Nanobody swaps against an alphaproteobacterial terminase

Target, a terminase from Alphaproteobacteria or possibly one domain of it: MTRLSEMPQATQAGILCNDPQFQKFAATKSGFRGGQFTAQAAAEYLRTTCKIKSRRDLNTDTDAQTNFNALQTEFDAWRGKIASQR

Starting nanobody: EVQLVESGGGLVRAGGSLRLSCAASLRTSDLKYFVWGWFRQDPGKEREFVAAIFMSDGETSYPDSVKGRFTISKDNARNAVYLQMNNLKPEDTAVYYCAVIDSRRASSGNGYYWGQGTQVTVSS

The two are predicted to dock like this:
Amino acid sequence: MTRLSEMPQATQAGILCNDPQFQKFAATKSGFRGGQFTAQAAAEYLRTTCKIKSRRDLNTDTDAQTNFNALQTEFDAWRGKIASQR
Amino acid sequence: EVQLVESGGGLVRAGGSLRLSCAASLRTSDLKYFVWGWFRQDPGKEREFVAAIFMSDGETSYPDSVKGRFTISKDNARNAVYLQMNNLKPEDTAVYYCAVIDSRRASSGNGYYWGQGTQVTVSS
Repeated sequence: MTRLSEMPQATQAGILCNDPQFQKFAATKSGFRGGQFTAQAAAEYLRTTCKIKSRRDLNTDTDAQTNFNALQTEFDAWRGKIASQR
Repeated sequence: EVQLVESGGGLVRAGGSLRLSCAASLRTSDLKYFVWGWFRQDPGKEREFVAAIFMSDGETSYPDSVKGRFTISKDNARNAVYLQMNNLKPEDTAVYYCAVIDSRRASSGNGYYWGQGTQVTVSS
């Protein structure tokens, strides 16, 4: 079954940066409540949060992979999916 | 909805090449949200990621098992993607599926659209 987790994390990160909901999440976390980042700004937020220079680093850097997993969990919680399962 | 039509599979000797094609009916206003990919599956095994291309900027991704041998490309005018498979090995034998992933829905487990698959058989 294909889900985000079946693809390399670098690919998952690219999908997130194109997601308007993630773009809004990134802006909110950066102090711009009610704002929405461009895909490019969301990508910068993701790179800074994961402490990487390129999304491809997620394919090989174990610490970055841990940071990315935490970021995905925070995003899911922000969307309310983990708490409600609606 | 998205409808996908694959073609180009077949039987080839090891070391040979094949080119798979996938055409889709996509709305042009939504193209930037889509990721096109190829996956493959042997009977009784989990499906394996093979390649992806981001429609927004053309960035590509491959697993190590095919990197350097397989190339995904896109043709926006024809709403199509291609998978060029070179130096094929018996281990590449599988049903190959074209997929389209809507970035807006993928995080929630939605927005995955699949073709019916095309058989690739690599003989030694």

The site is mostly helical. Binder F39, F49 and I101 gather around target M7, while binder V35, F54 and S103 meet target I15. Binder E59 forms a salt bridge with target R55. Numbering is sequential along each chain and follows no antibody scheme. Every structure here, like every gain or loss, is computed rather than measured.

Trial 1. Would you expect the binder swaps Y33L and G109E to destabilise the complex? Prediction: Yes, it is likely destabilised, so the starting design remains the current lead. Y33 in CDR1 rests against target P20, while G109 in CDR3 has no steady partner. The variant cannot be placed reliably. Losing a ring against proline may hurt, but the swaps are not separated.

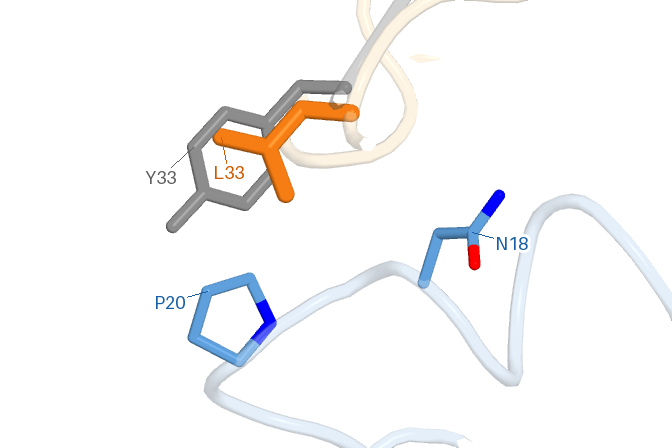
Y33L near target N18 and P20, with the old side chain gray, the new one orange and target residues blue. These views use one predicted model apiece and draw its polar contacts as dashes; the discussion ignores those that don't recur across predictions.

Trial 2. Does S108A improve or worsen binding? Prediction: It improves it, and the variant becomes the current lead. This CDR3 position only grazes target R79 as either serine or alanine. Binder W114 gains a hydrogen bond to target T2, but the local contacts do not explain the gain.

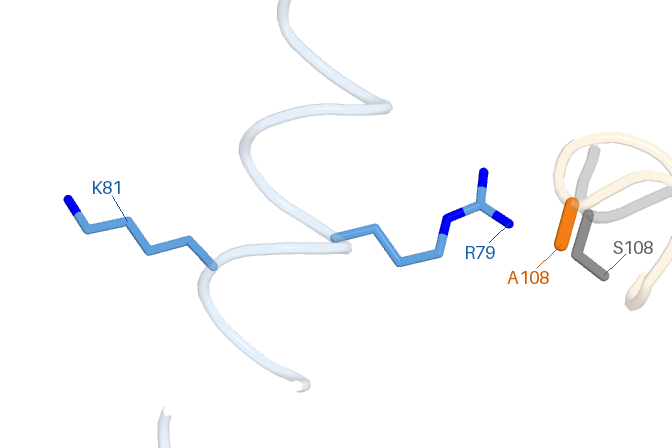
S108A beside target R79 and K81.

Trial 3. Would the S103Y variant bind less well than the current lead? Prediction: Yes, far less well. S103 in CDR3 fits against target I15 and N18, and tyrosine leaves the binder's placement uncertain. There may be too little room for a ring.

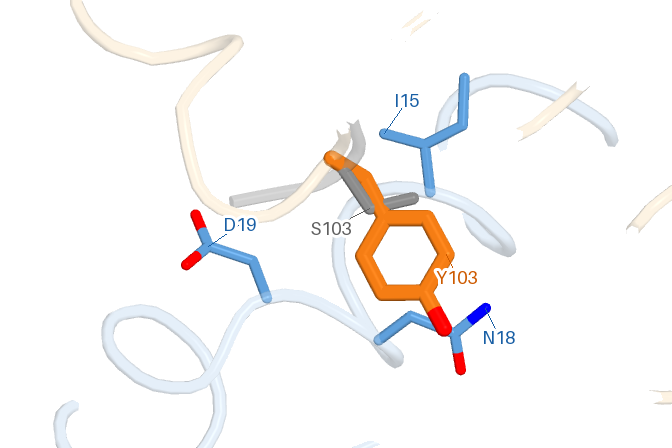
S103Y overlaid on the earlier pose, with target I15, N18 and D19.

Trial 4. If you try Y33F, I101L and S103K, what do you anticipate for binding? Prediction: A large decline. Beforehand, Y33 meets target P20, I101 meets target M7, and S103 meets target I15 and N18. The new contacts are uncertain. Lysine is a plausible culprit, since it too enlarges position 103.

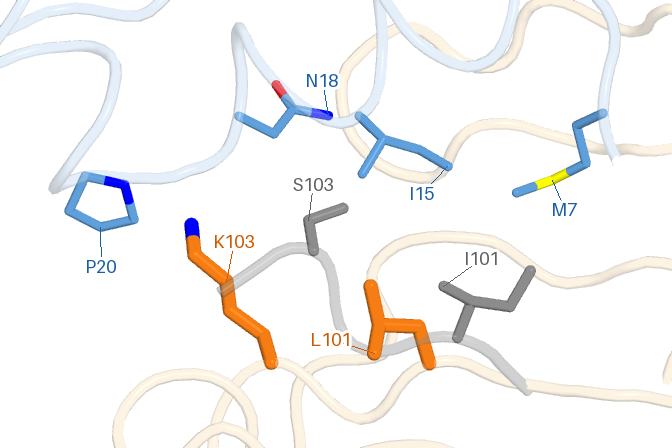
S103K and I101L overlaid on the earlier pose, with target M7, I15, N18 and P20.

Trial 5. Would you expect F54Q, S56Q and A106L to destabilise the complex? Prediction: Yes, probably severely. In CDR2, F54 covers target T11, G14 and I15, and S56 hydrogen-bonds to target N18. A106 in CDR3 touches target L4. No dependable arrangement emerges afterwards, perhaps partly because polar glutamine replaces a flat, hydrophobic ring.

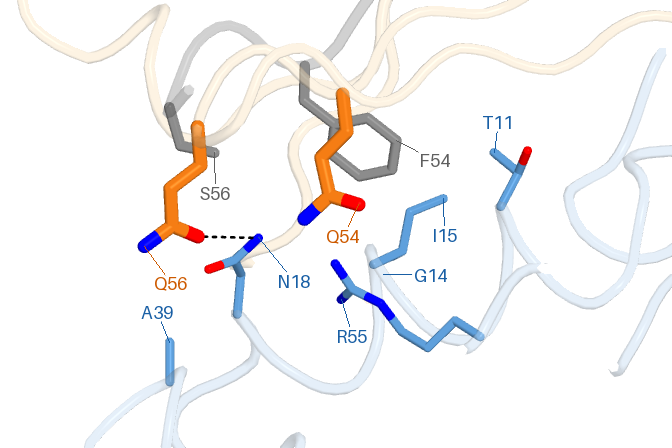
F54Q and S56Q among target T11, G14, I15 and N18.

Trial 6. Can you tell whether S61G improves or worsens binding? Prediction: It worsens it. S61 in CDR2 hydrogen-bonds to target T11, whereas glycine makes no lasting contact. The missing bond probably matters, and extra backbone flexibility may add to the cost.

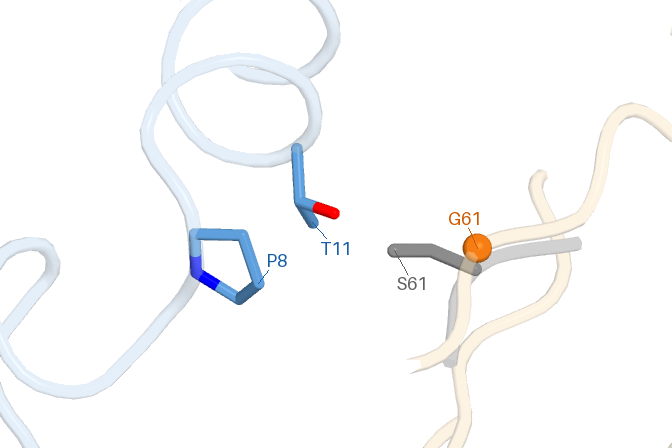
S61G near target P8 and T11.

Trial 7. Would the F54I variant bind less well than the current lead? Prediction: Yes, much less well. The packing against target T11, G14 and I15 gives way to an uncertain placement. Hydrophobicity alone seems insufficient: glycine leaves a shallow patch on a helix, which a ring may cover better than branched isoleucine.

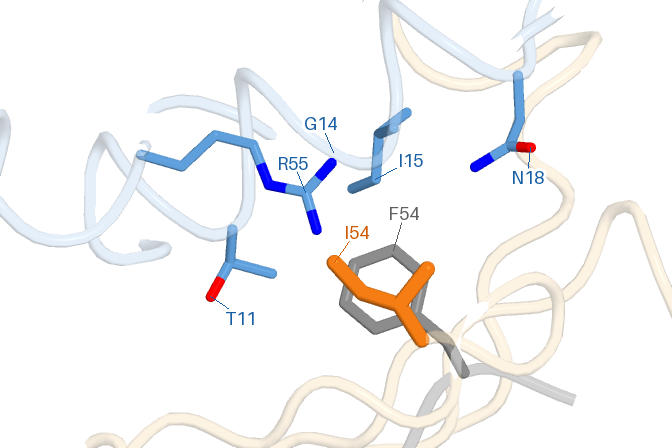
F54I facing target T11, G14 and I15.

Trial 8. What would you anticipate for binding with I101L, G109D and Y112D, all in CDR3? Prediction: A steep decline. I101 contacts target M7, and G109 skims target M1 and T2. Y112 lies against target T2 and R3 and hydrogen-bonds to the backbone of target L4. The variant's contacts are unresolved. Trading that ring for a short, charged group may contribute.

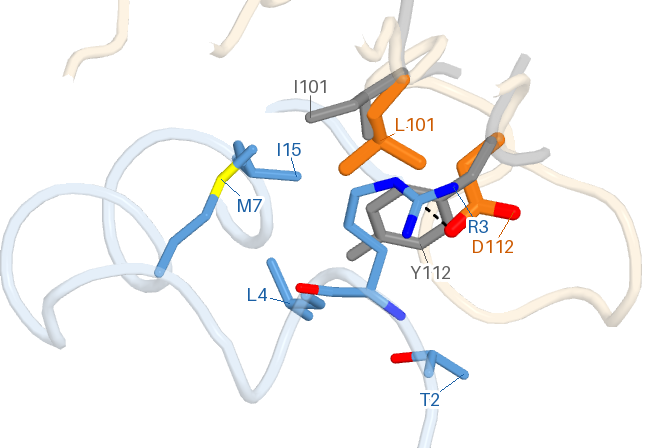
Y112D and I101L with target T2, R3, L4 and M7.

Trial 9. Would you expect F54S, S56L and R104Y to destabilise the complex? Prediction: Yes, likely by a wide margin. In the current lead, F54 covers the helix around target G14, S56 bonds to target N18, and R104 in CDR3 leans on target P20. The variant has no trustworthy pose. Losing F54 could suffice, judging from trial 7.

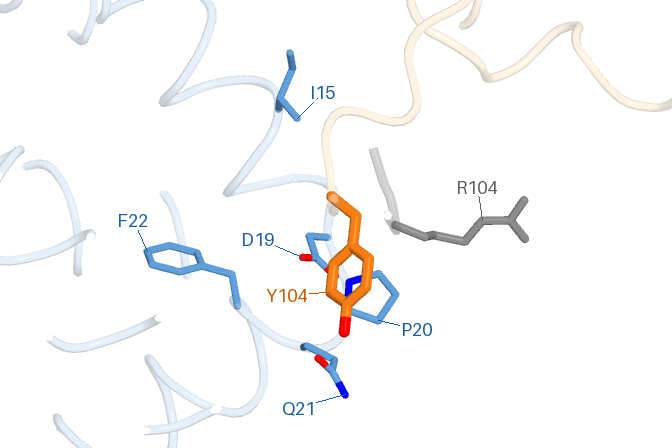
R104Y overlaid on the earlier pose, near target D19, P20 and Q21.

Trial 10. Do Y33F, S107A and Y112F together improve or worsen binding? Prediction: They improve it, and all three join the current lead. Each removes a hydroxyl. F33 still meets target P20. Position 107 in CDR3 trades hydrogen bonds to target D19 and R79 for packing against target F75. F112 loses the backbone bond but touches target T2, R3, L4 and M7, while binder W114 loses its bond to target T2. Added nonpolar packing may outweigh the lost bonds, though no single swap can take credit.

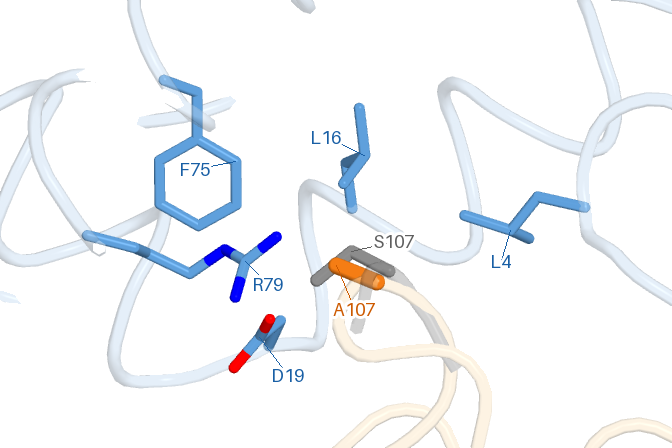
S107A among target D19, F75 and R79.

Trial 11. Would the variant with W36F and S61D bind less well than the current lead? Prediction: No, it would bind better, and both swaps are kept. Position 36 in CDR1 has no steady target contact either way. D61 retains the hydrogen bond to target T11 and adds salt bridges to target R55 and R56. Binder F54 now reaches target R55, and the backbone of binder T60 bonds to target R56, although binder S56 loses its bond to target N18. Charge pairing is the likeliest reason, but W36F may contribute.

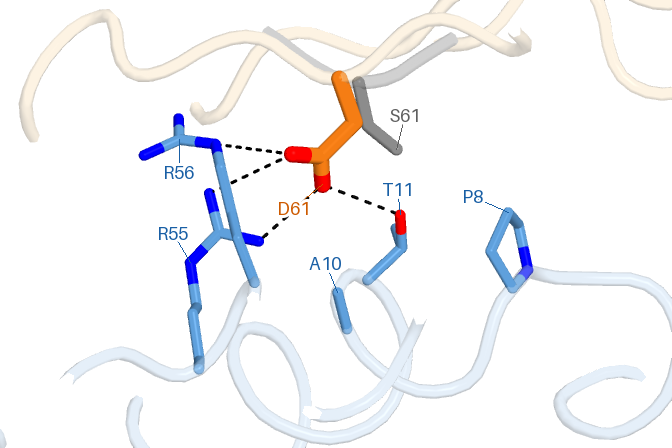
S61D with target T11, R55 and R56.

Trial 12. If you try S56L and G109L, what happens to binding? Prediction: A decline. S56 only brushes target N18, and leucine just brushes target N18 and A39. Position 109 goes from no steady contact to grazing target M1, while binder A107 loses its packing against target F75. Both leucines seem to add hydrophobic surface without burying much of it.

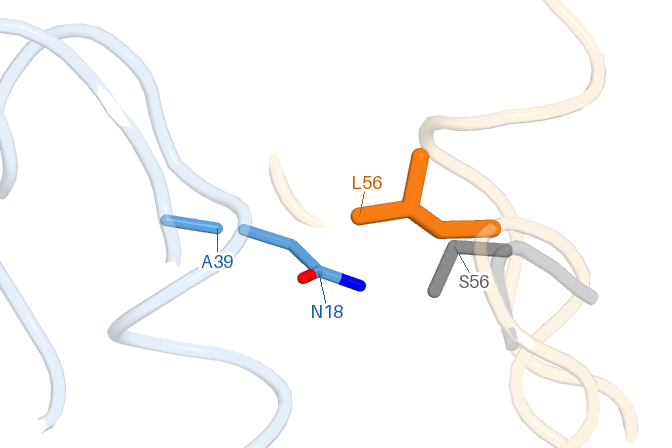
S56L near target N18 and A39.

Trial 13. Would you expect S103K and A106T to destabilise the complex? Prediction: Yes, probably greatly. S103 sits against target I15 and N18, and A106 lightly touches target L4 and I15. The new contacts cannot be assigned. Crowding at 103 would fit trials 3 and 4, though threonine may also interfere.

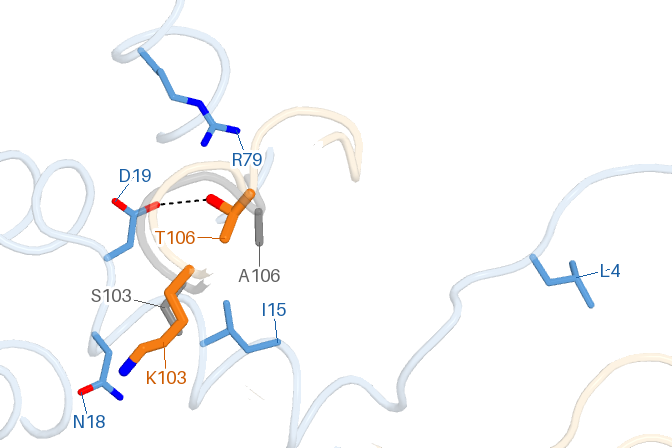
S103K and A106T around target L4, I15 and N18.

Trial 14. Can you tell whether D61A with A106N improves or worsens binding? Prediction: It worsens it sharply. Alanine cannot reproduce D61's bonds to target T11, R55 and R56, and asparagine brings a polar group near hydrophobic target L4 and I15. Either could hurt, and no reliable pose distinguishes them.

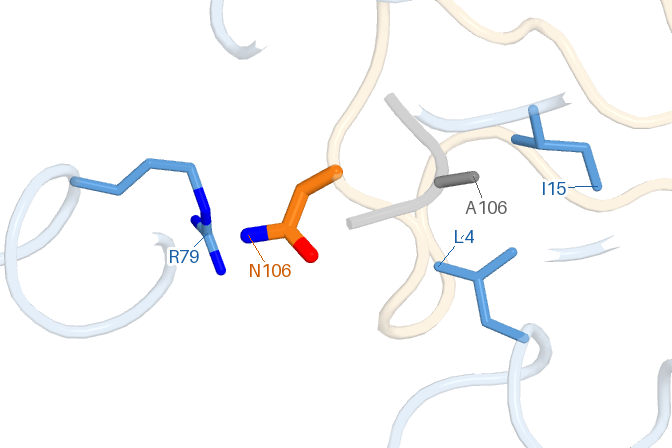
A106N overlaid on the earlier pose, with target L4, I15 and R79.

Trial 15. Would the variant with A52T and A107N bind less well than the current lead? Prediction: Yes, far less well. Position 52 in CDR2 goes from grazing target T11 to packing against it. N107 still meets target F75 and adds a hydrogen bond to target D19 and a backbone bond to target R79. However, binder F49 loses contact with target M7, and binder E59 loses a salt bridge to target R56. The larger side chains may shift the overall fit.

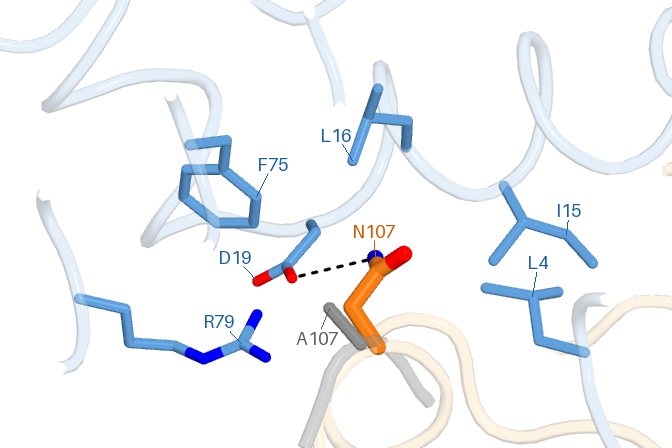
A107N among target D19, F75 and R79.

Trial 16. What would you anticipate for binding with S56Y and R104N? Prediction: A large decline. Position 56 loses its faint contact with target N18, while N104 meets target P20 as arginine does. Binder A107 no longer packs against target F75. These modest changes do not fully explain the drop.

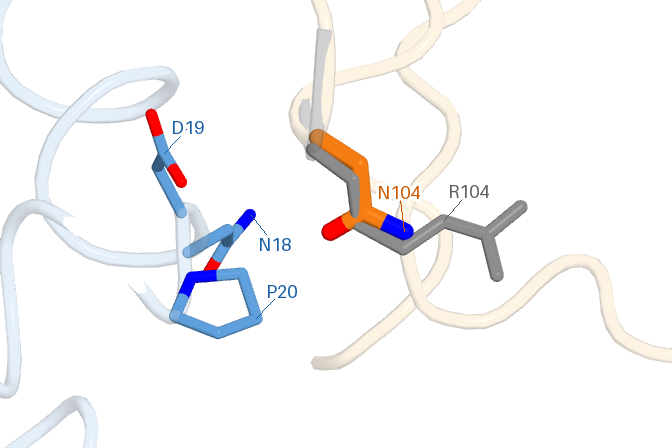
R104N beside target N18, D19 and P20.

Trial 17. Would you expect E59D and D61G to destabilise the complex? Prediction: Yes, likely by a great deal. D59 in CDR2 preserves the salt bridges to target R55 and R56, but G61 loses both of its own and the bond to target T11. That points to position 61, consistent with trials 6 and 14.

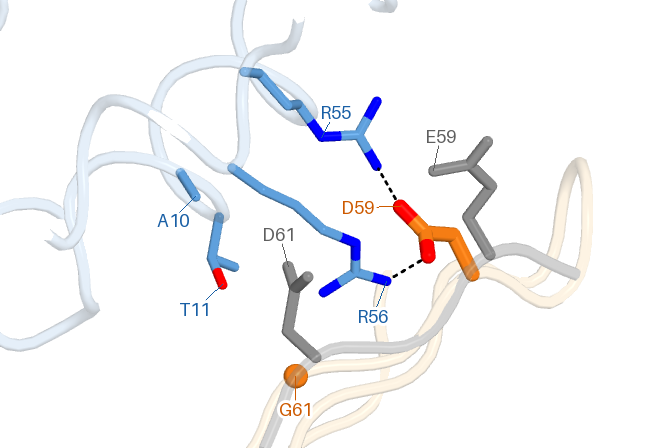
E59D and D61G with target T11, R55 and R56.

Trial 18. Do R104I and A107V improve or worsen binding? Prediction: They worsen it greatly. I104 still meets target P20. V107 keeps target F75 and adds packing against target L16 and D19, plus a backbone bond to target R79. Yet binder F33 loses target P20, and binder S103 loses target I15. As in trial 15, local gains may come at the expense of the wider fit.

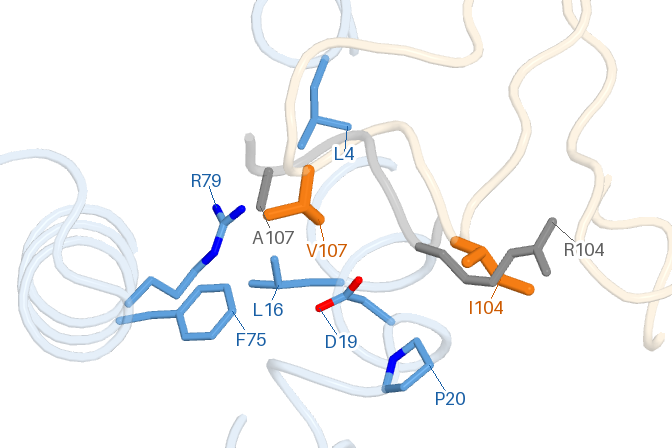
A107V and R104I with target L16, D19, P20, F75 and R79.

The best design overall comes from trial 11. It carries Y33F, W36F, S61D, S107A, S108A and Y112F, and is predicted to bind far better than the starting nanobody.

Final sequence: EVQLVESGGGLVRAGGSLRLSCAASLRTSDLKFFVFGWFRQDPGKEREFVAAIFMSDGETDYPDSVKGRFTISKDNARNAVYLQMNNLKPEDTAVYYCAVIDSRRAAAGNGFYWGQGTQVTVSS

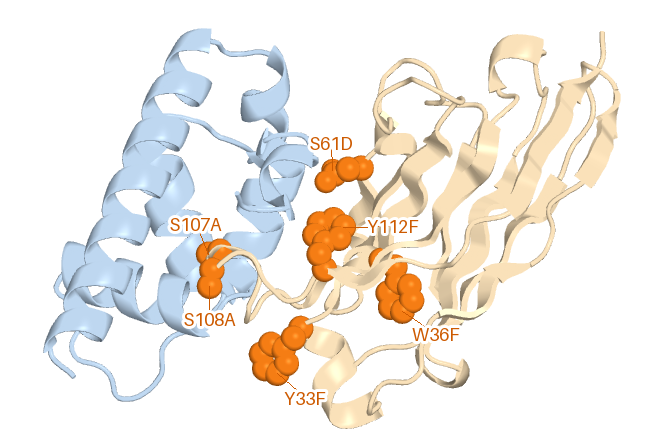
The whole final complex, with the target pale blue, the binder pale orange and side chains that differ from the start as orange spheres.

The predictions favor acidic side chains at binder positions 59 and 61, facing target R55 and R56, with D61 also bonding to target T11. They favor phenylalanine at binder 54 over target T11, G14 and I15. Other binder rings support the modelled interface: F33 against target P20, F39 and F49 against target M7, and F112 against target R3. In CDR3, they favor small residues, with serine at 103 and alanine at 106, 107 and 108, although the evidence at 106 and 107 comes from combined swaps. They disfavor removing the ring at 54, enlarging 103, stripping the polar side chain from 61, and adding bulk that gains local contacts while sacrificing others.